# Nanobody mutations against a DRBM domain-containing protein

The target is a DRBM domain-containing protein from the fungus Amanita muscaria. Its site combines a helical face, from Asn71 to His84, with neighbouring strands and loops that include Thr47, Thr49 and Asn53 through Gln61. All structures and binding effects described here are computed; none has been measured.

Target sequence: MSSQDQQQNQAQQVEHNRMWLNNFVQGRQLGNITYNDEENLQEQTWTATVQLNGTNIGTGQAGSKKGARENAAREGLAFLQSQHGN

Starting nanobody: EVQLVESGGGLVQPGGSLRLSCAASGRLSGIVNMGWYRQAPGKGRELVAGINTRIDSTGYADSVKGRFTISRDNAKNTLYLQMNSLRPEDTAVYYCAFLKALGGGSPGDFAGYWGQGTLVTVSS

Predicted structure:
Amino acid sequence: MSSQDQQQNQAQQVEHNRMWLNNFVQGRQLGNITYNDEENLQEQTWTATVQLNGTNIGTGQAGSKKGARENAAREGLAFLQSQHGN
Amino acid sequence: EVQLVESGGGLVQPGGSLRLSCAASGRLSGIVNMGWYRQAPGKGRELVAGINTRIDSTGYADSVKGRFTISRDNAKNTLYLQMNSLRPEDTAVYYCAFLKALGGGSPGDFAGYWGQGTLVTVSS
Repeated sequence: MSSQDQQQNQAQQVEHNRMWLNNFVQGRQLGNITYNDEENLQEQTWTATVQLNGTNIGTGQAGSKKGARENAAREGLAFLQSQHGN
Repeated sequence: EVQLVESGGGLVQPGGSLRLSCAASGRLSGIVNMGWYRQAPGKGRELVAGINTRIDSTGYADSVKGRFTISRDNAKNTLYLQMNSLRPEDTAVYYCAFLKALGGGSPGDFAGYWGQGTLVTVSS
């Protein structure tokens, strides 16, 4: 696998974390996922938080709203997987 | 690496209060999420309260909102759950859980930690 292919795979995985988190939560009937976004105009970044039933499970930052949500979802999925198994 | 020890559980009457503690030790750099889970007999684990440490934001499940308060004391490396107005349905083993971001490895790597739990029984 070339270096370019590995970078593309990592980018696609990051862009799919919202889907994987949603699938994990729905597949186990854990409840509802919501997101909140906040822009930091001075740093030109976005911060997203993700909640399960109102409880914060992840936070992410990126240069775009979508990227921030993907990073938050990656963290949230990791948190839930550590508590609920695979 | 990270060890978590819960305490403060016990038997309490409905309407009563308890304060749970979670003492953390070991290599605590990189902790990004902290939370309290509970598991009642015959049920799955439920996340009832959480703190995101990146933005110091707290949140609660609807079933405990207004009755439970999560907090932490960073000087003591301790996470707390103040439980007020307890009900029989709050009876469960309560676990604290931490999520650590692993900075030296691949981006997005995490490790989860939890304690052995502390039993809360709410019974008239």

Numbering is sequential along each chain rather than by an antibody convention. Every mutation is in the binder, and each design is made from, and compared with, the running best.

At the start, the binder's CDR3 loop lies against the target helix, CDR2 meets the strands, and CDR1 reaches both. Framework residues add contacts with target Thr55, Phe79, Ser82 and Gln83.

## Asn52 to Leu, Gly59 to Asn, Gly108 to Tyr and Phe110 to Asp

This design ranks worse than the start and has no reliable placement on the target. In the start, binder Asn52 hydrogen-bonds to target Thr59 and Glu75, both glycines graze the surface, and binder Phe110 packs against target Arg74, Glu75 and Ala78. Aspartate may be repelled by Glu75, but the four effects cannot be separated.

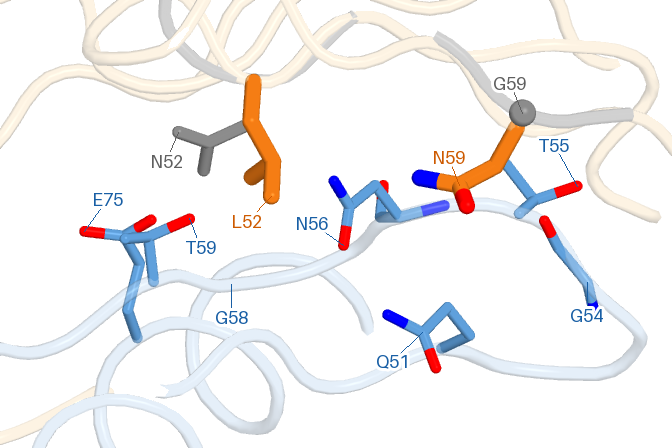
Asn52 to Leu and Gly59 to Asn on the earlier pose near target Thr55, Asn56, Thr59 and Glu75, with old side chains gray, new ones orange and the target blue. Only one of the repeated predictions is pictured each time, with dashes for its possible hydrogen bonds; only those that persist from model to model count as bonds in the text.

## Leu99 to Glu

Glutamate at this CDR3 position is predicted to be deleterious, leaving the binding mode uncertain. Leucine rests on target Glu75, Ala78 and Phe79. The mutation probably puts a negative charge on a largely nonpolar patch, beside another acid.

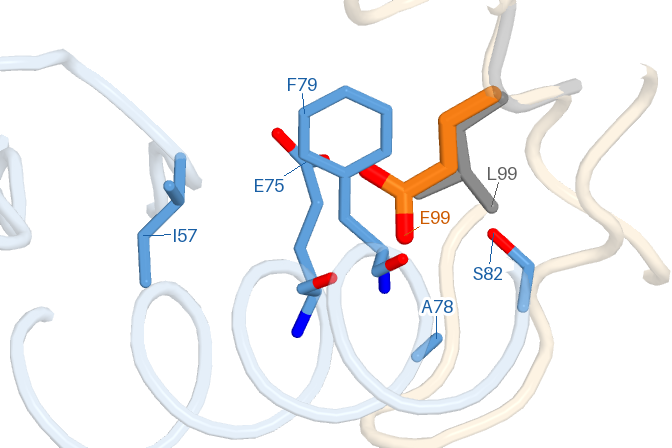
Leu99 to Glu on the earlier pose, with target Glu75, Ala78 and Phe79.

## Ser106 to Tyr and Phe110 to Tyr

These CDR3 mutations come out far ahead in the prediction and form the new running best. Ser106 has no steady contact, whereas Tyr106 packs against target Gly60, Gln61 and Asn71 and hydrogen-bonds to the target Thr59 backbone. Tyr110 keeps phenylalanine's helix contacts and adds a hydrogen bond to target Glu75, while binder Asn33 loses its own bond to that residue. Both tyrosines offer a flat ring with a polar tip, and either may contribute.

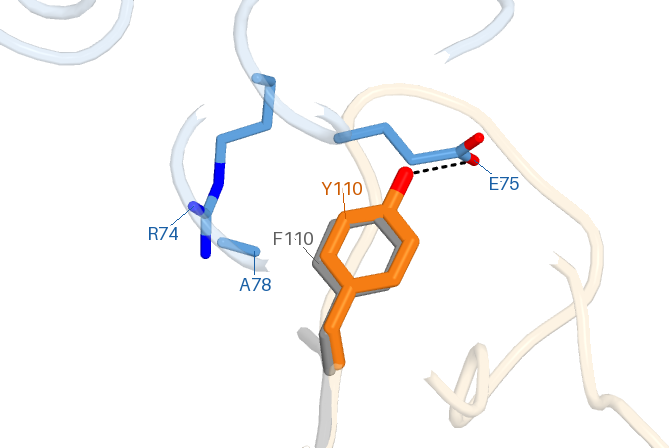
Phe110 to Tyr, with target Arg74, Glu75 and Ala78.

## Ala97 to Tyr

Tyrosine here ranks far worse, and the complex cannot be placed with confidence. Alanine, at the base of CDR3, already touches target Phe79 and Gln83, which suggests there is little room for a ring.

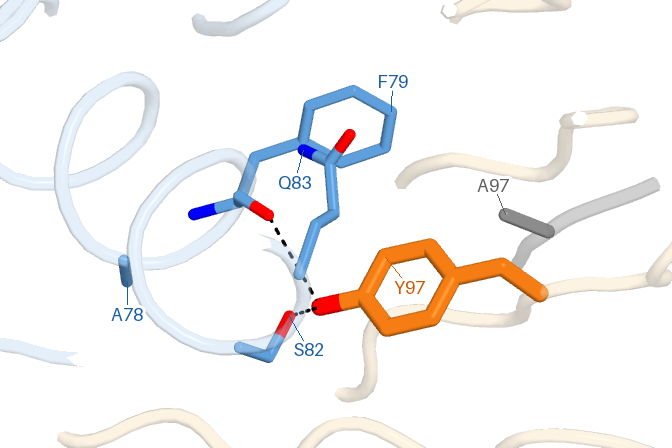
Ala97 to Tyr, with target Phe79 and Gln83.

## Asn52 to Gln, Arg54 to Lys, Thr58 to Lys and Gly59 to Arg

By the model, this design is much less likely to bind, and no dependable pose emerges. The mutations alter CDR2 residues that supply hydrogen bonds to target Asn56, Thr59 and Glu75 and, from Arg54, a salt bridge to Glu75. Longer side chains may crowd the strand, although no single mutation can be blamed.

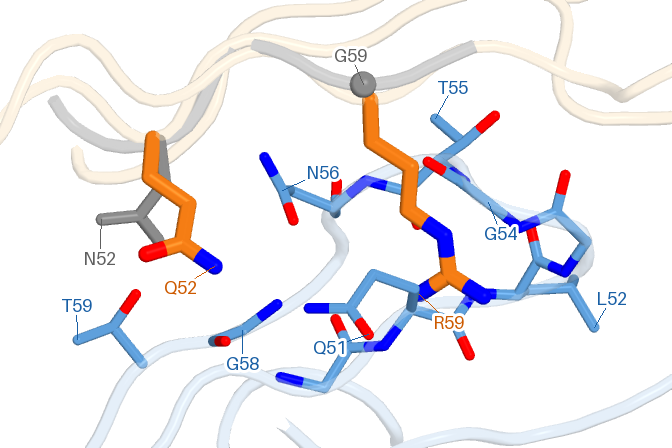
Asn52 to Gln and Gly59 to Arg on the earlier pose, with target Thr55, Asn56 and Thr59.

## Asn33 to Ser and Arg54 to Leu

The pair falls far behind in the prediction, with its position unresolved. In the running best, Asn33 in CDR1 hydrogen-bonds to the target Ile57 backbone and packs against Ile57 and Phe79. Serine may be too short to do the same, and leucine cannot replace arginine's salt bridge to target Glu75.

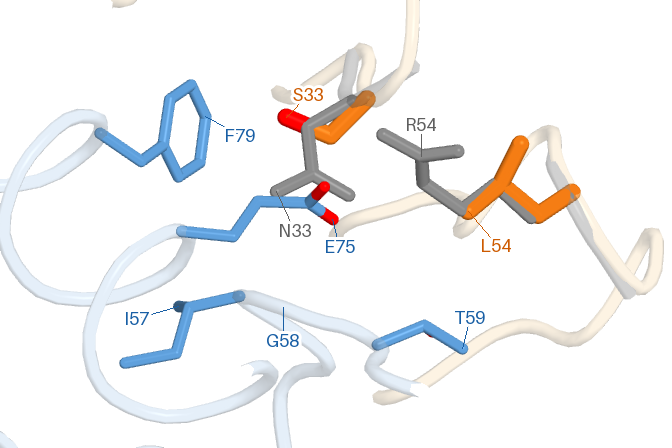
Asn33 to Ser and Arg54 to Leu on the earlier pose, with target Ile57, Thr59, Glu75 and Phe79.

## Asn33 to Ala

Alanine alone is predicted to be strongly deleterious and yields no trustworthy complex. Its methyl group cannot hydrogen-bond to the target Ile57 backbone and has less reach toward target Phe79. Asparagine's amide therefore appears to help anchor the binder between strand and helix.

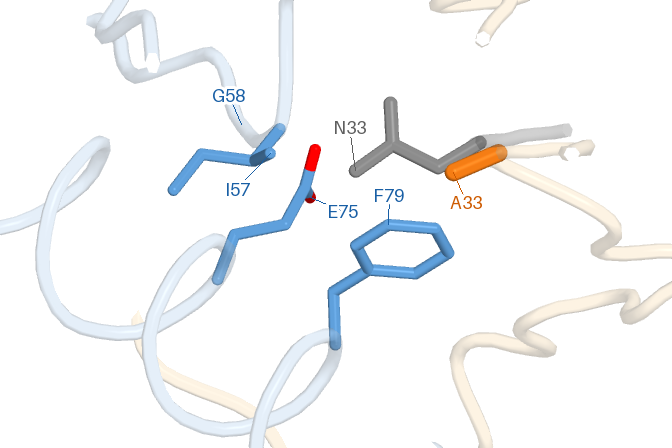
Asn33 to Ala, with target Ile57 and Phe79.

## Gly50 to Pro and Arg54 to His

This CDR2 pair ranks far worse, without a settled orientation. Gly50 lies just against target Thr55 and Asn56, where proline could distort the binder's backbone. Histidine, shorter than arginine and mostly neutral, is a poor salt-bridge partner for target Glu75. Either could explain the loss.

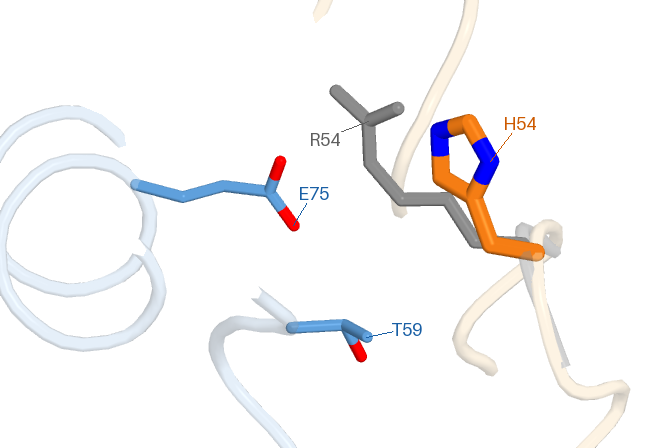
Arg54 to His on the earlier pose, with target Thr59 and Glu75.

## Tyr110 to Asn

Asparagine makes binding much less likely by the model, which finds no convincing pose. It can still form hydrogen bonds but lacks the ring that covers target Arg74, Glu75 and Ala78, so polarity alone seems insufficient here.

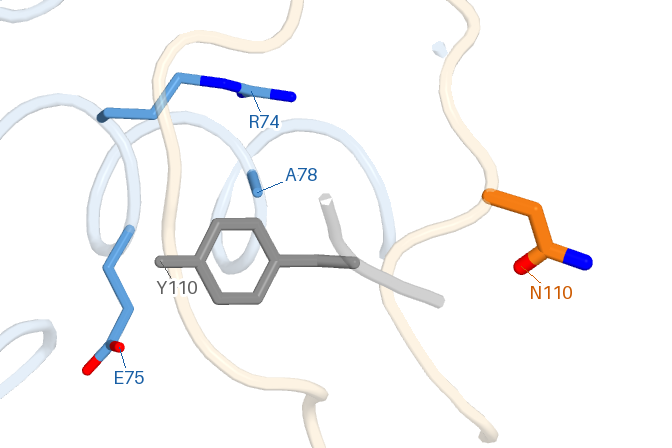
Tyr110 to Asn on the earlier pose, with target Arg74, Glu75 and Ala78.

## Arg54 to Ser and Tyr110 to His

Together these come out far behind in the prediction, and the placement is uncertain. Both original residues engage target Glu75. Serine removes the charge that pairs with it, while histidine offers the helix a smaller, more polar ring. Their separate costs are unknown.

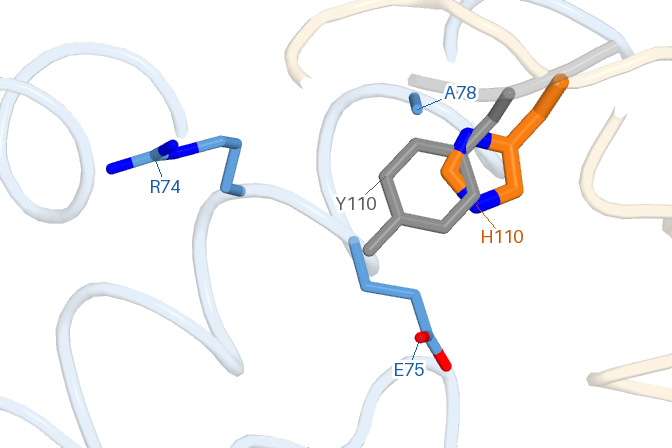
Tyr110 to His, with target Arg74, Glu75 and Ala78.

## Leu99 to Ile

Isoleucine ranks far worse and leaves no well-defined complex. It matches leucine in size and hydrophobicity but branches closer to the backbone. With the glutamate result, this suggests that the patch formed by target Glu75, Ala78 and Phe79 selects for shape as well as nonpolar character.

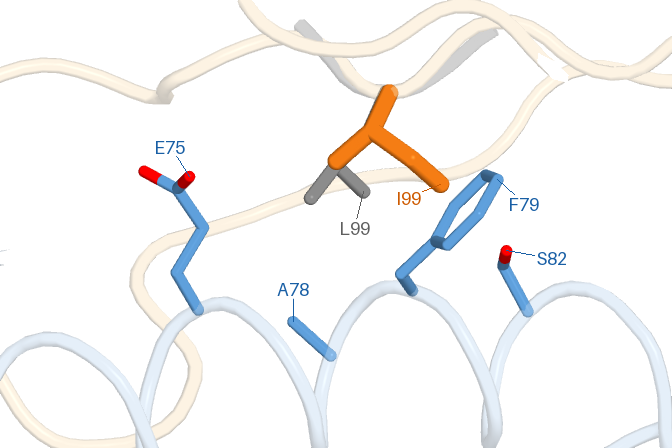
Leu99 to Ile on the earlier pose, with target Glu75, Ala78 and Phe79.

## Tyr110 to Phe and Gly112 to Pro

The combination is predicted to be strongly deleterious, with no reliable pose. Phenylalanine lacks the hydroxyl that bonds to target Glu75, though it sits against the helix in the start. Proline, replacing a glycine that only brushes target Ser82, may reshape CDR3, but it is not tested alone.

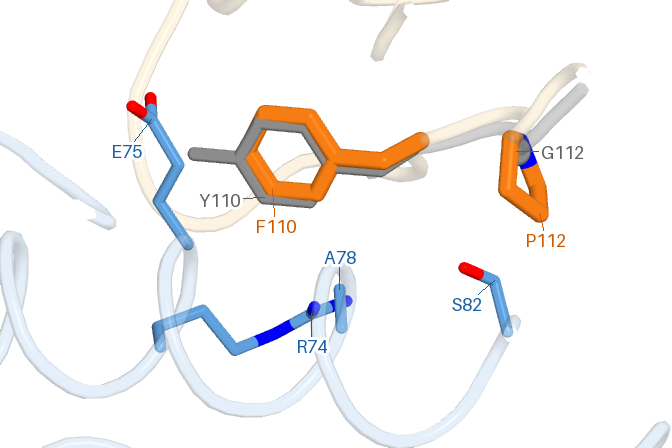
Tyr110 to Phe and Gly112 to Pro, with target Arg74, Glu75, Ala78 and Ser82.

## Gly59 to Tyr

This design ranks worse. Glycine skims target Gly54, Thr55 and Asn56, whereas tyrosine packs against target Thr55 and Phe79. Binder Arg54 and Ile55 gain packing on target Glu75 and Asn56, respectively. However, binder Asn33 loses its hydrogen bond and packing with target Ile57, and binder Leu47 leaves target Thr55. The ring seems to displace contacts more useful than those it adds.

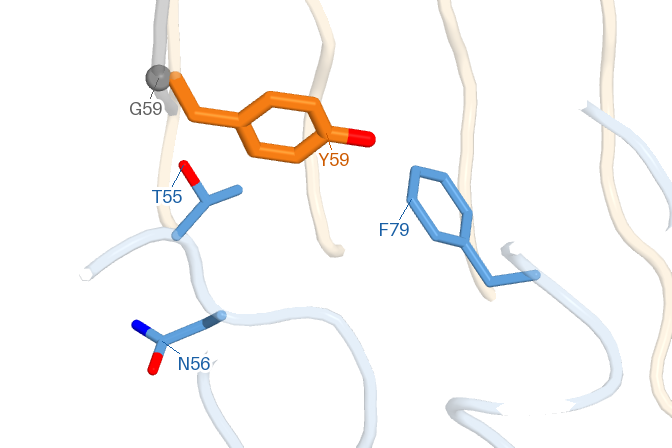
Gly59 to Tyr, with the old binder laid onto the new pose beside target Thr55, Asn56 and Phe79.

## Asn33 to Phe, Asn52 to Asp, Thr58 to Ile and Tyr110 to Val

The model finds this design much less likely to bind and cannot position it confidently. It removes the amide that bonds to target Ile57 and the ring on the helix, and it puts an acid near target Glu75. It also alters binder Thr58, whose backbone bonds to target Asn56. Several causes are plausible.

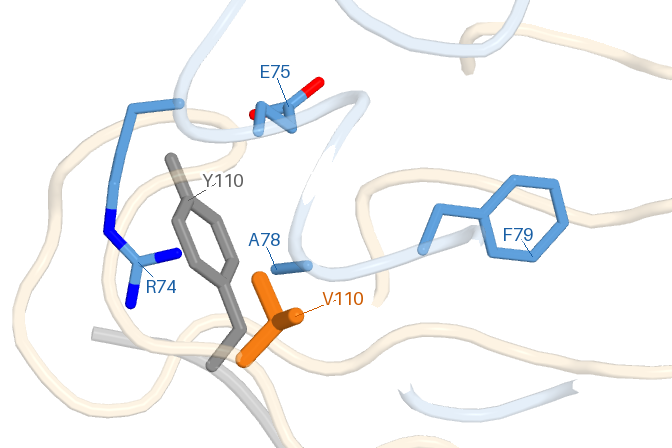
Tyr110 to Val on the earlier pose, with target Arg74, Glu75 and Ala78.

## Thr58 to Pro and Tyr110 to Phe

These mutations come out behind in the prediction. Proline, which has no backbone NH, loses threonine's hydrogen bond to target Asn56. Phe110 keeps the helix packing but not the bond to target Glu75, which binder Asn33 regains. Binder Ser57 and Tyr106 lose hydrogen bonds to the strand, and packing on target Thr59 passes from binder Arg54 to Asn52 and Ile55. This suggests a less favorable fit along the strand, with neither mutation isolated.

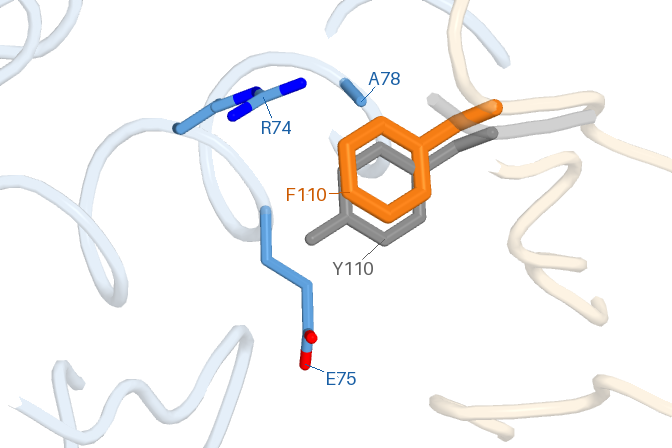
Tyr110 to Phe, with target Arg74, Glu75 and Ala78.

## Asn52 to Leu

Leucine is predicted to be beneficial, and this design becomes the running best. It trades hydrogen bonds to target Thr59 and Glu75 for packing against target Thr49, Asn56, Ile57 and Gly58. Binder Arg45, Leu47 and Asp62 gain contacts with target Gln83, Thr55 and Asn53, respectively, while binder Asn33 and Ile55 lose some packing. A nonpolar side chain appears to suit this strand surface, and the earlier loss involving Leu52 probably reflects its companion mutations.

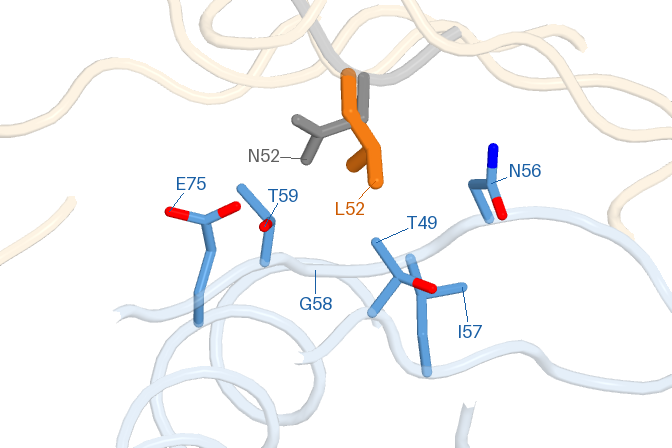
Asn52 to Leu, with target Thr49, Asn56, Ile57, Gly58, Thr59 and Glu75.

## Leu52 to Asn and Gly108 to Ser

This design ranks worse. Asparagine recovers the hydrogen bond to target Thr59 but packs only against target Asn56, and the contacts of binder Arg45 with target Gln83 and binder Leu47 with target Thr55 disappear. Ser108 keeps glycine's backbone bond to target Arg74. Given the previous result, losing leucine is the likelier cause.

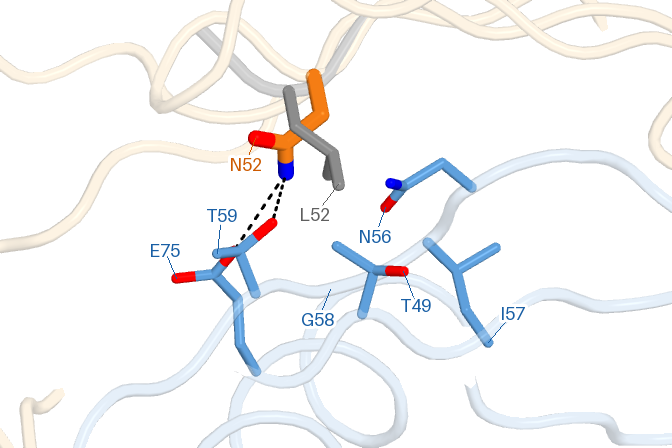
Leu52 to Asn, with target Thr49, Asn56, Ile57, Gly58 and Thr59.

## Thr53 to Val, Ile55 to Leu, Thr58 to Ala and Pro107 to Asp

The set comes out ahead in the prediction and becomes the running best. Leu55 packs against target Thr47 and Thr59, where isoleucine only grazes Thr49 and Thr59. Binder Tyr106 gains hydrogen bonds to target Gln61 and Arg74, while Ala58 loses the backbone bond to target Asn56. Position 53 still has no steady contact, and Asp107, like proline, only brushes target Arg74. Closer strand packing may help, but no mutation can be credited alone.

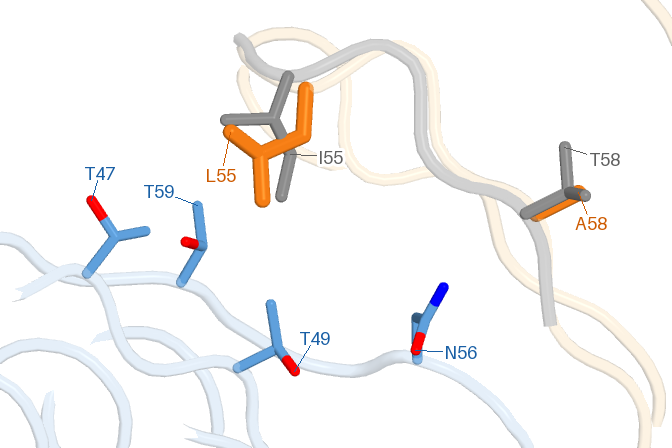
Ile55 to Leu and Thr58 to Ala, with target Thr47, Thr49, Asn56 and Thr59.

## The best design overall

The last design ranks far better than the start, and its interface is predicted with confidence. It carries Leu52, Val53, Leu55, Ala58, Tyr106, Asp107 and Tyr110.

Final sequence: EVQLVESGGGLVQPGGSLRLSCAASGRLSGIVNMGWYRQAPGKGRELVAGILVRLDSAGYADSVKGRFTISRDNAKNTLYLQMNSLRPEDTAVYYCAFLKALGGGYDGDYAGYWGQGTLVTVSS

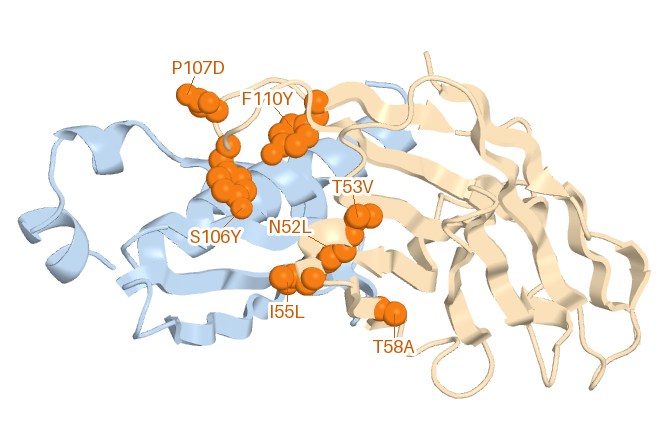
The final complex, with the target pale blue, the binder pale orange and side chains that differ from the start as orange spheres.

## What the target wants from a binder

On the target helix, the predictions favor leucine at binder position 99, a small residue at 97 and an aromatic ring at 110. Tyr110 has no hydrogen bond to target Glu75 in the final complex, so packing seems its more consistent role. Binder Tyr106 spans strand and helix at target Gly60, Gln61 and Asn71.

Along the strands, they favor binder Asn33 for its bond to the target Ile57 backbone, leucine at 52 and probably 55, and glycine at 59. Binder Arg54 keeps its salt bridge to target Glu75, and every design replacing it ranks far worse, although it never changes alone. Framework residues 60 to 62 add backbone hydrogen bonds to target residues 53 to 55.

The predictions disfavor bulk at binder positions 59 and 97, an acid or early branching at 99, and loss of the amide at 33 or the ring at 110. Prolines at 50, 58 and 112 also warrant caution, though each appears only alongside another mutation.